# A nanobody at the strand of a bacterial diphosphokinase

A tyrosine stands out from a short strand of our target, bacterial 2-amino-4-hydroxy-6-hydroxymethyldihydropteridine diphosphokinase. Our binder, a nanobody, meets it with two loops, CDR2 and CDR3. Every structure and binding change here is a computer's prediction, never a measurement.

Target: MRYAISLGSNDKSGEYLKKAIDALKKSGEIEKVSPVYETEPFETPCTENFLNACIILKTGMRPAELLDFTQGIERSLGRTSKGDKACRTIDIDILLAMDTIFYSRNLRIPHPELHRRGFFLVPLSDIAGGWIDPLTGKRIKELVEDLGNTGGIWKTGISLE

Starting binder: DVQLVESGGGSVQAGGSLRLSCAASGKTSSIKMMGWFRQAPGKEREGVAAGMTTDSYRYYADSVKGRFTVSLDNAENTVYLQMNSLKPEDTALYYCAAFAFDSEGTALTRTGVYWGQGTQVTVSS

Modelled complex:
């Protein structure tokens, strides 16, 4: 199964994103990694910008197993090693599972906010622009175009490869 | 082996309302999501609204949110689309879709989705 996964963190060094990718390699093969983007915070008490990237993960894990695995990574990285800012986070979101719809109490694939969030769609379109969101019926590239204004999203020089 | 029959399409002036319905028959026990797609002339088919049969989850396209309401009647295996404040850009062929889920909560959209024949909605200005 191939999954499109979003990684987000307000740690501007990129270290949390790198650690998340390293941990995800234990679940399968990372086939593609997007550029890293800096994004303005959205619907969050945090005032700092975020780093966002997407990956394509090929794994034998089913959706519920992958959710448990990604939540385990989030928990292990969710605390900083310093007495630091209240808004240090790492978010790992499962966006797509190819052309599959998955629905459970705790997980919805496609991600219900995928079509509305530039911080999901912009990095995802670099590596999966031709993928179709089965609920909207649209390609990821079309969903980016439908958003129109992606102000507040900038490509960085950080590499996760 | 699921059959979907849409009804309720027609012509209406801008600002008007229509209600679509779609009844599922056949082997419906695995159907856990039903919804509506539409295709306007010269455009690709797009998702409009959908709902789970098992809870209150509802999806709406941003272009219809606040104007359209999807609802389900599980006893009749029927999905409805209440369309209010209709606009000329809502003009399209509206398709009912039903999604069959396996025991693990997965629906494969290539082999696990059923489509109706479509019902025309025309909104004149």
């Amino acid at each position: 199964m191939r999954y499109a996964i979003s990684l987000g963190s307000n740690d501007k060094s990129g270290e949390y994103l790198k650690k998340a990718i390293d941990a995800l390699k234990k679940s399968g093969e990372i086939e593609k990694v997007s550029p890293v983007y800096e994004t303005e915070p959205f619907e969050t008490p945090c005032t700092e910008n975020f780093l966002n990237a997407c990956i394509i993960l090929k794994t034998g894990m089913r959706p519920a197993e992958l959710l448990d695995f990604t939540q385990g990574i989030e928990r292990s990285l969710g605390r900083t090693s310093k007495g630091d800012k209240a808004c240090r986070t790492i978010d790992i979101d499962i966006l797509l599972a190819m052309d599959t719809i998955f629905y459970s109490r705790n997980l919805r694939i496609p991600h219900p906010e995928l079509h509305r969030r530039g911080f999901f769609l912009v990095p995802l379109s670099d590596i999966a622009g031709g993928w179709i969101d089965p609920l909207t019926g649209k390609r990821i590239k079309e969903l980016v175009e439908d958003l129109g204004n992606t102000g507040g999203i900038w490509k960085t020089g950080i590499s996760l490869e | 082996d699921v059959q979907l029959v849409e009804s309720g399409g027609g012509s209406v002036q801008a600002g008007g309302s229509l209600r679509l319905s779609c009844a599922a028959s056949g082997k419906t026990s695995s159907i856990k999501m039903m919804g509506w797609f539409r295709q306007a002339p010269g455009k690709e088919r797009e998702g409009v609204a959908a709902g789970m049969t098992t809870d209150s989850y509802r999806y709406y396209a941003d272009s219809v949110k606040g104007r359209f309401t999807v609802s389900l009647d599980n006893a009749e295996n029927t999905v409805y689309l209440q369309m209010n404040s209709l606009k000329p850009e809502d003009t399209a062929l509206y398709y009912c879709a039903a999604f069959a889920f396996d025991s693990e909560g997965t629906a494969l959209t290539r082999t696990g989705v059923y489509w109706g024949q479509g019902t025309q909605v025309t909104v004149s200005s």

Numbering is sequential along each chain, with no antibody scheme. The tyrosine is target Y103, and CDR3 forms backbone hydrogen bonds with it and with target I101 and D99. All substitutions are in the binder. Each variant is built on and compared with the incumbent, the best design so far.

## Where CDR3 and CDR2 meet the strand

What affinity change is expected for I31V+S56G+A107V, spanning all three CDRs?

Result: A predicted increase, and this becomes the incumbent. Positions 31 and 56 make no lasting contact before or after. In CDR3, V107 keeps alanine's backbone bond to target I101 and adds side-chain contact with it. Valine suits both a strand and a nonpolar neighbour, but this variant cannot apportion credit.

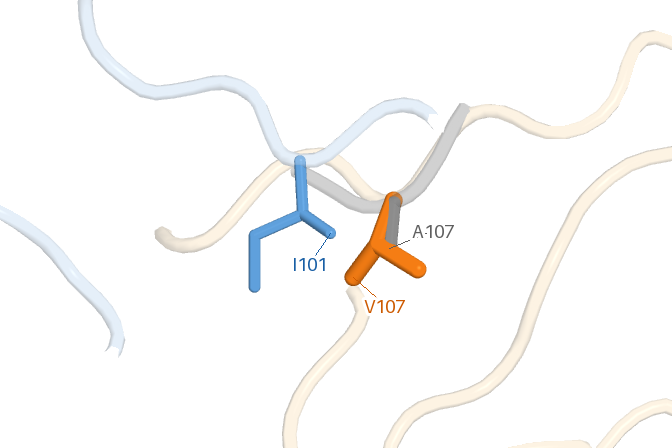
A107V beside target I101, with the old side chain gray, the new one orange and target residues blue. Each close-up shows one of several predicted models, with close polar atoms joined by dashes; some don't hold up in repeat predictions, and the text doesn't count them.

Is the modelled effect of D55F, in CDR2, enhancing, neutral or detrimental?

Result: Strongly detrimental. Aspartate touches target Y103 and hydrogen bonds to it, whereas phenylalanine lies against target S104 and R105. Leaving the tyrosine altogether may be the cost.

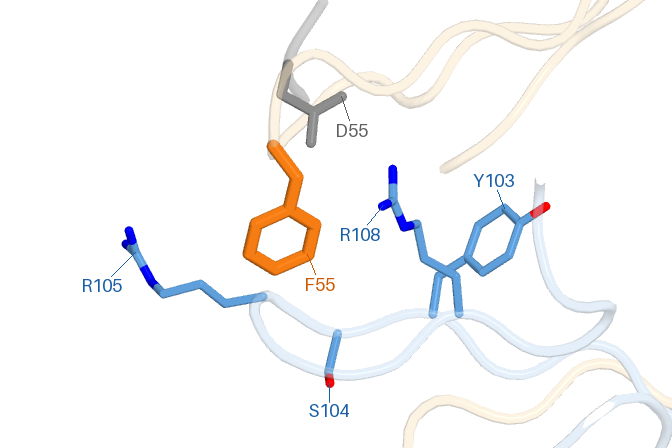
D55F with target Y103, S104, R105 and R108.

Does G105M, in CDR3, weaken or strengthen predicted binding?

Result: Neither, so it is not kept. The backbone bond to target Y103 persists and methionine adds contact with that residue, apparently to little benefit.

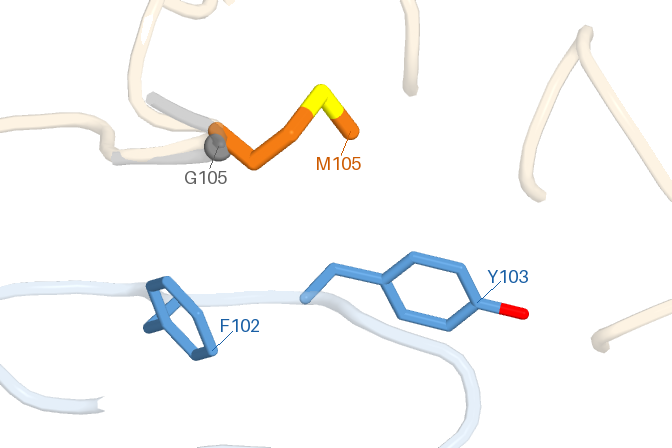
G105M with target F102 and Y103.

Suppose CDR3 carries G105M+T109L. Do we expect a poorer binder?

Result: No, a better one is predicted, and both substitutions go forward. M105 again touches target Y103. L109 loses threonine's side-chain hydrogen bond to the target D99 backbone but keeps the backbone pairing and the contacts with target D99, T100, I101 and P134. Since G105M alone is neutral, leucine probably helps by suiting the nonpolar I101 and P134, though the pair may cooperate.

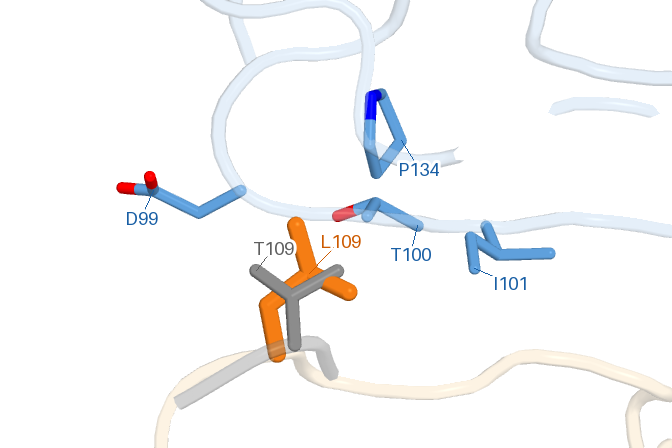
T109L among target D99, T100, I101 and P134.

If the incumbent acquires V107A, which way does predicted binding move?

Result: Sharply downward, and no reliable complex emerges. Alanine lacks the two methyl groups valine offers target I101, so this lone reversal suggests that the contact matters.

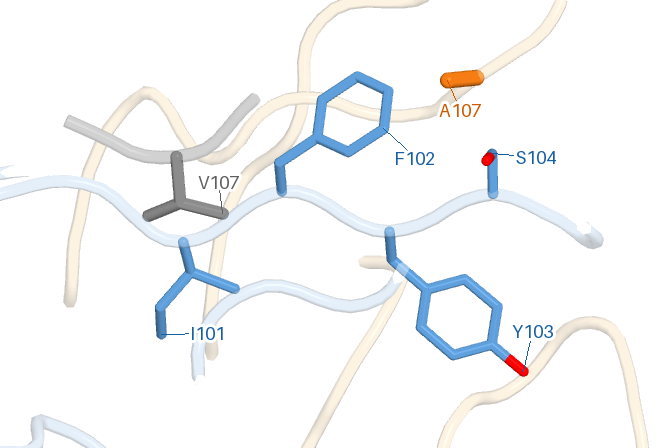
V107A laid onto the earlier design's pose, with target I101, F102, Y103 and S104.

## CDR2 and the middle of CDR3

What affinity change is expected for D55V+Y57R+L108N?

Result: A large predicted decrease. In CDR2, V55 loses target Y103, and R57 replaces a ring resting on target Y103 and R108 with a positive charge near that arginine. In CDR3, N108 only grazes target D99, where leucine grazes D99 and T100. The salt bridge from binder D62 to target R116 also disappears. Repulsion and lost tyrosine contacts are plausible causes, but neither is isolated.

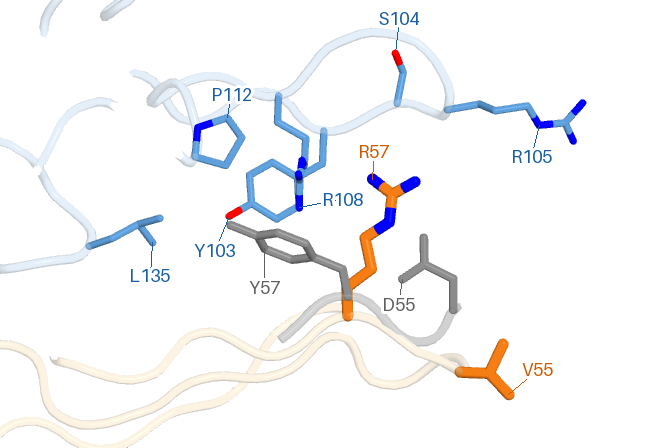
Y57R and D55V with target Y103, S104, R105 and R108.

How does the model class T106V, in CDR3: enhancing, neutral or detrimental?

Result: Severely detrimental, with no trustworthy placement of the binder. Threonine only brushes target R62, T100, I101 and F102, so its contacts do not explain this. Valine is nearly the same shape, hinting that the hydroxyl matters.

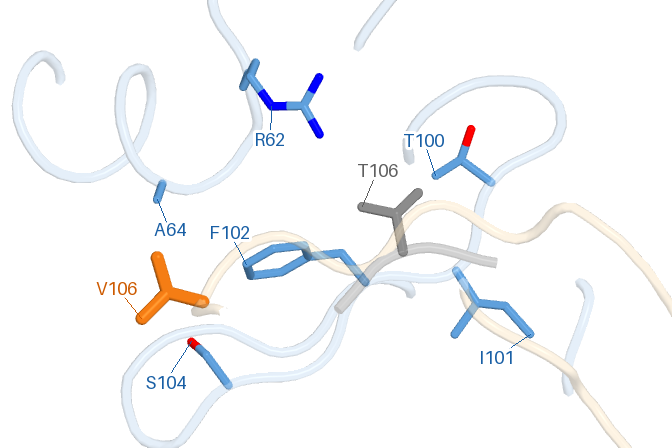
T106V laid onto the earlier design's pose, near target R62, T100, I101 and F102.

Does Y57D+F99L, pairing CDR2 with CDR3, weaken or strengthen predicted binding?

Result: It weakens it greatly, leaving the docking uncertain. Binder Y57 lies against target Y103 and R108, and binder F99 against target I101. Smaller side chains may not cover those surfaces, though either substitution could be responsible.

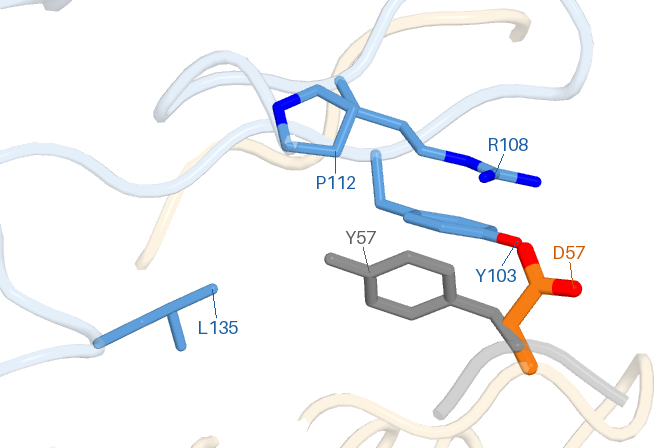
Y57D laid onto the earlier design's pose, with target Y103, R108, P112 and L135.

Suppose M52W+E104K+T106L is present. Do we expect a poorer binder?

Result: Yes, a far poorer one is predicted, without a credible complex. In the incumbent, M52 of CDR2 touches target Y103, E104 of CDR3 forms a salt bridge with target R62, and T106 skims the strand. Lysine could repel R62 and the other two could crowd the site, but we cannot separate these effects.

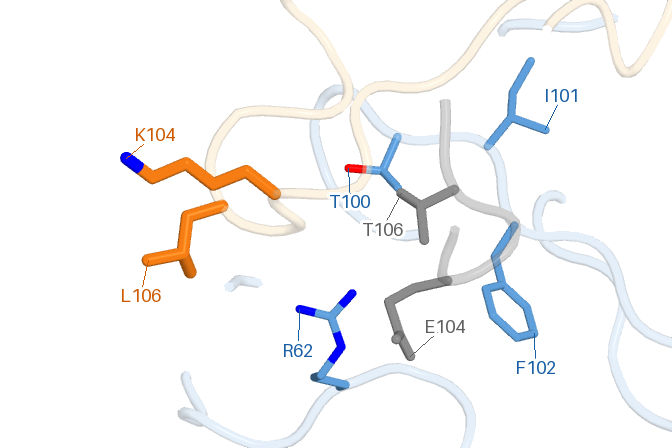
T106L and E104K laid onto the earlier design's pose, with target R62, T100, I101 and F102.

If the incumbent acquires M52I+Y59D+F101T, where does predicted binding go?

Result: Steeply down, and the model cannot place the binder with confidence. The original M52 and Y59, in CDR2, touch target Y103 and L135 respectively, while F101 in CDR3 touches target I101 and Y103. Trading two rings for small polar groups probably strips away nonpolar contact, though no single substitution can be blamed.

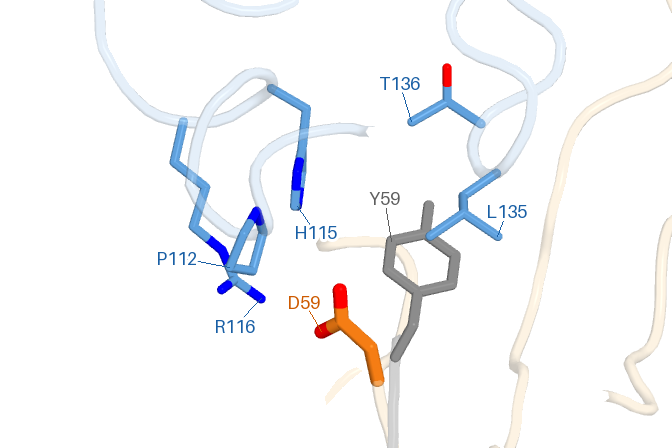
Y59D laid onto the earlier design's pose, with target H115, R116, L135 and T136.

## Along CDR3

What affinity change is expected for E104D+M105N?

Result: None to speak of in the prediction, so the incumbent stands. D104 makes less contact with target R62 but preserves the salt bridge. N105 keeps the backbone bond to target Y103 while its side chain shifts to target F102. Charge and backbone pairing seem to count more here than exact shape.

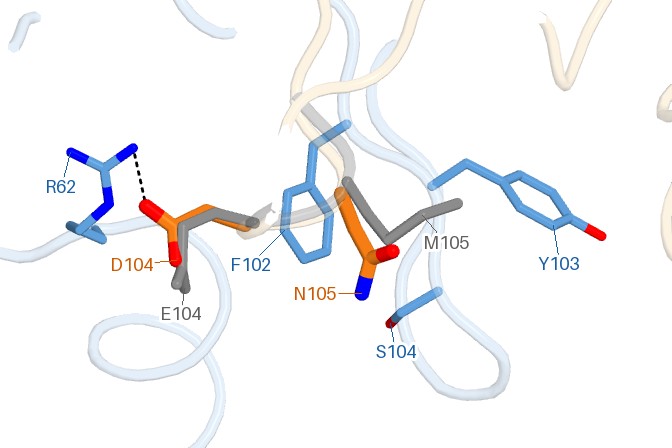
M105N and E104D with target R62, F102, Y103 and S104.

Is T106P computed to be enhancing, neutral or detrimental?

Result: Highly detrimental, with no dependable binding geometry. Threonine's contacts are light, but it sits between two binder residues that pair with the target backbone. Proline lacks both a hydroxyl and an amide hydrogen, and its ring may distort this stretch.

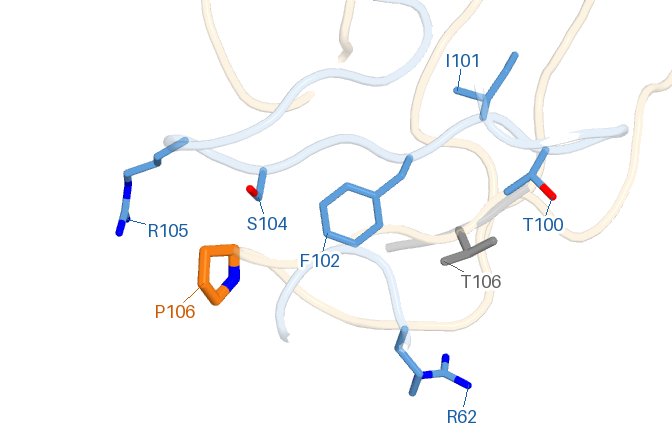
T106P laid onto the earlier design's pose, near target R62, T100, I101 and F102.

Does L108N on its own weaken or strengthen predicted binding?

Result: It strengthens it, giving a new incumbent. Leucine grazes target D99 and T100, asparagine only D99, and binder R110 now nestles against D99, its salt-bridge partner. A polar group may suit this lightly engaged spot by an acid. The earlier triple's loss therefore probably comes from its CDR2 substitutions.

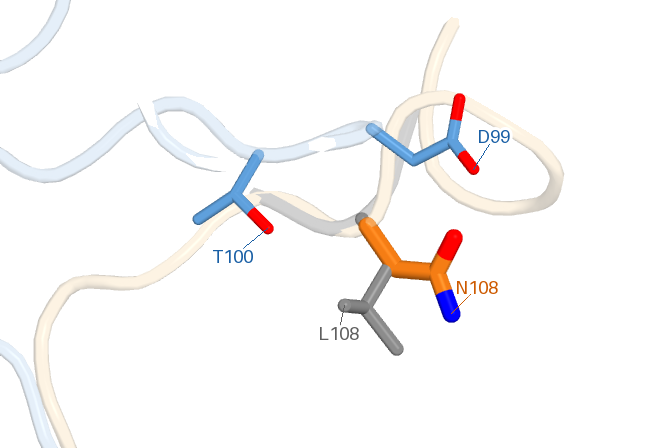
L108N beside target D99 and T100.

Suppose we have Y59L+T106Y+V107F. Do we expect a poorer binder?

Result: Yes, much poorer by prediction, and its position on the target is unresolved. The substitutions remove the CDR2 ring that touches target L135 and T136, and put large rings where T106 skims the strand and V107 meets target I101. Crowding is possible, but the cause is not isolated.

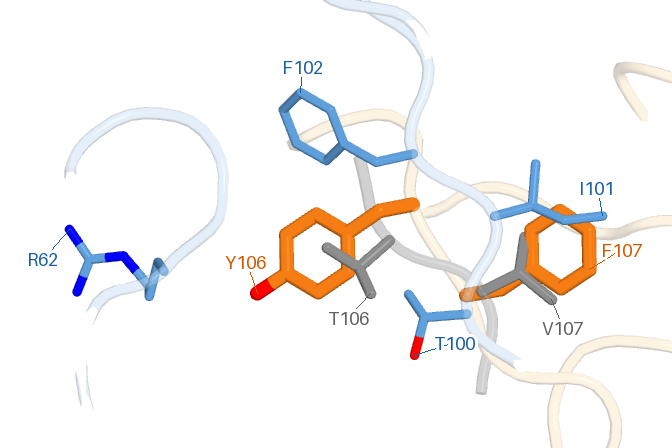
T106Y and V107F with target R62, T100, I101 and F102.

## Around target I101 and Y103

If the present incumbent, carrying N108, acquires V107A, which way does predicted binding move?

Result: Far downward again, this time with a complex to inspect. A107 retains the backbone bond to target I101 but loses the side-chain contact, and binder F101 loses target Y103. Binder M33 gains contact with target L135, evidently without compensating. Backbone pairing alone appears insufficient here.

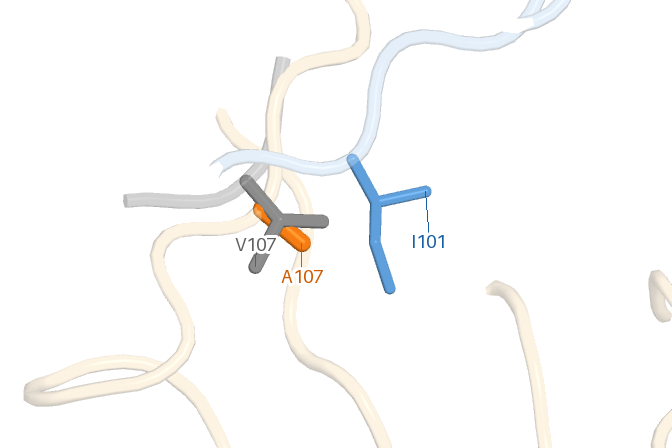
V107A beside target I101.

What affinity change is expected for D55L, in CDR2?

Result: Essentially none is predicted, and aspartate stays. Leucine gives up the hydrogen bond but still touches target Y103, and also reaches target S104 and R105. Elsewhere, binder M33 gains contact with Y103, M105 loses it, and binder D62 loses its bridge to target R116. Compared with phenylalanine, this suggests that touching Y103 matters more than hydrogen bonding to it.

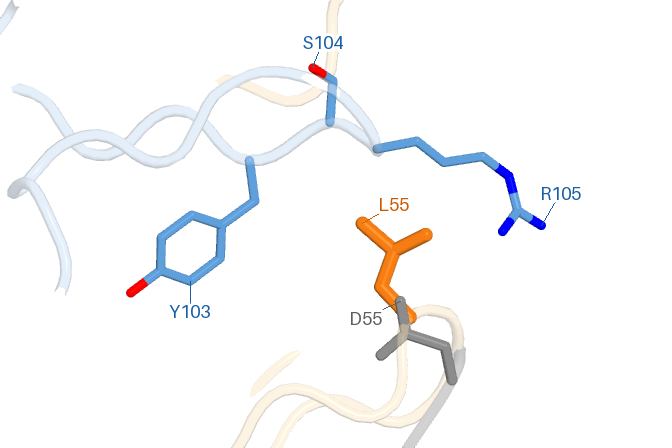
D55L with target Y103, S104 and R105.

Is T106Y alone predicted to be enhancing, neutral or detrimental?

Result: Detrimental. Where threonine brushes target T100, I101 and F102, tyrosine presses against target M1, P63 and T100. The added contact does not help, perhaps because a distant hydroxyl on a bulky ring cannot stand in for threonine's.

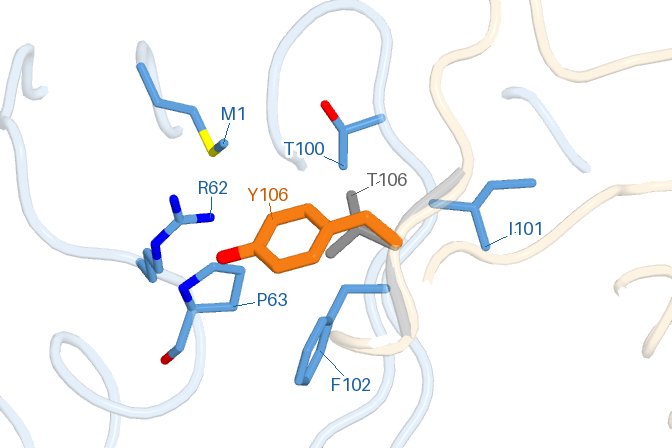
T106Y with target M1, R62, P63, T100, I101 and F102.

Does T106I+L109N+R110N, all in CDR3, weaken or strengthen predicted binding?

Result: It weakens it drastically, and no convincing complex forms. The variant loses the T106 hydroxyl, the leucine against target I101 and P134, and the R110 salt bridge to target D99. Any of these could contribute.

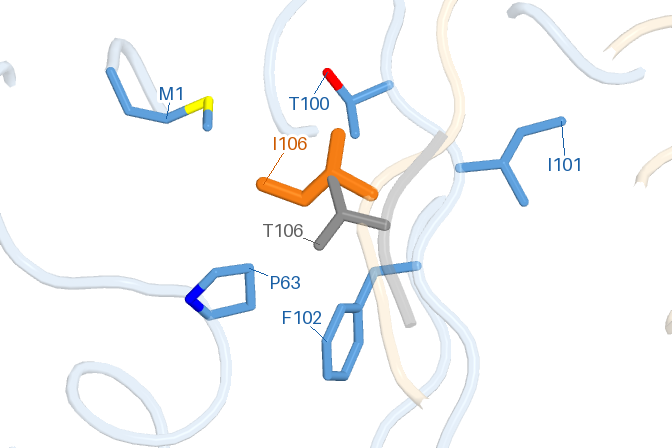
T106I with target M1, P63, T100, I101 and F102.

## What this target wants

The best design is the incumbent carrying I31V+S56G+G105M+A107V+L108N+T109L. Its interface is modelled with confidence, and it is predicted to bind far better than the start.

Final binder: DVQLVESGGGSVQAGGSLRLSCAASGKTSSVKMMGWFRQAPGKEREGVAAGMTTDGYRYYADSVKGRFTVSLDNAENTVYLQMNSLKPEDTALYYCAAFAFDSEMTVNLRTGVYWGQGTQVTVSS

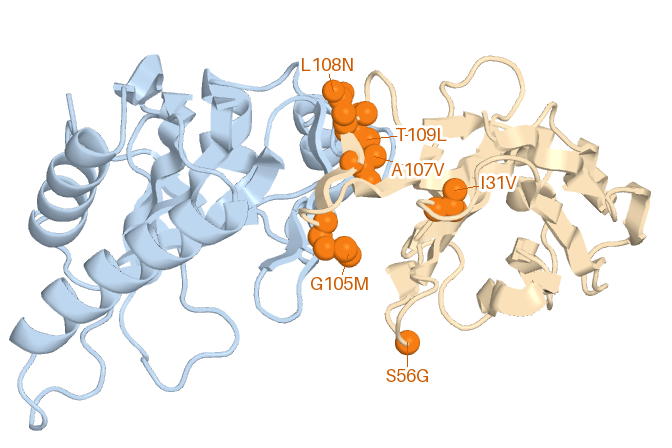
The whole final complex, with the target pale blue, the binder pale orange and side chains that differ from the start as orange spheres.

The predictions favor a CDR3 paired with the target strand through the backbones of binder positions 105, 107 and 109. They favor valine at 107 and probably leucine at 109, both against target I101. Between them, polar asparagine is preferred to leucine at 108. Position 106 does best as threonine despite its light contacts, while 105 tolerates glycine, methionine or asparagine.

Binder position 55 appears to need a side chain that stays on target Y103, as aspartate and leucine do. The best design also keeps an acid at 104 facing target R62, R110 facing target D99, and the nonpolar surfaces of binder M52, Y57, Y59, F99 and F101, although the evidence for these comes only from combined substitutions.

The predictions argue against alanine at 107, phenylalanine at 55, and valine, proline or tyrosine at 106. Less certainly, they discourage stripping away the binder's aromatic rings or placing positive charges beside target R62 and R108.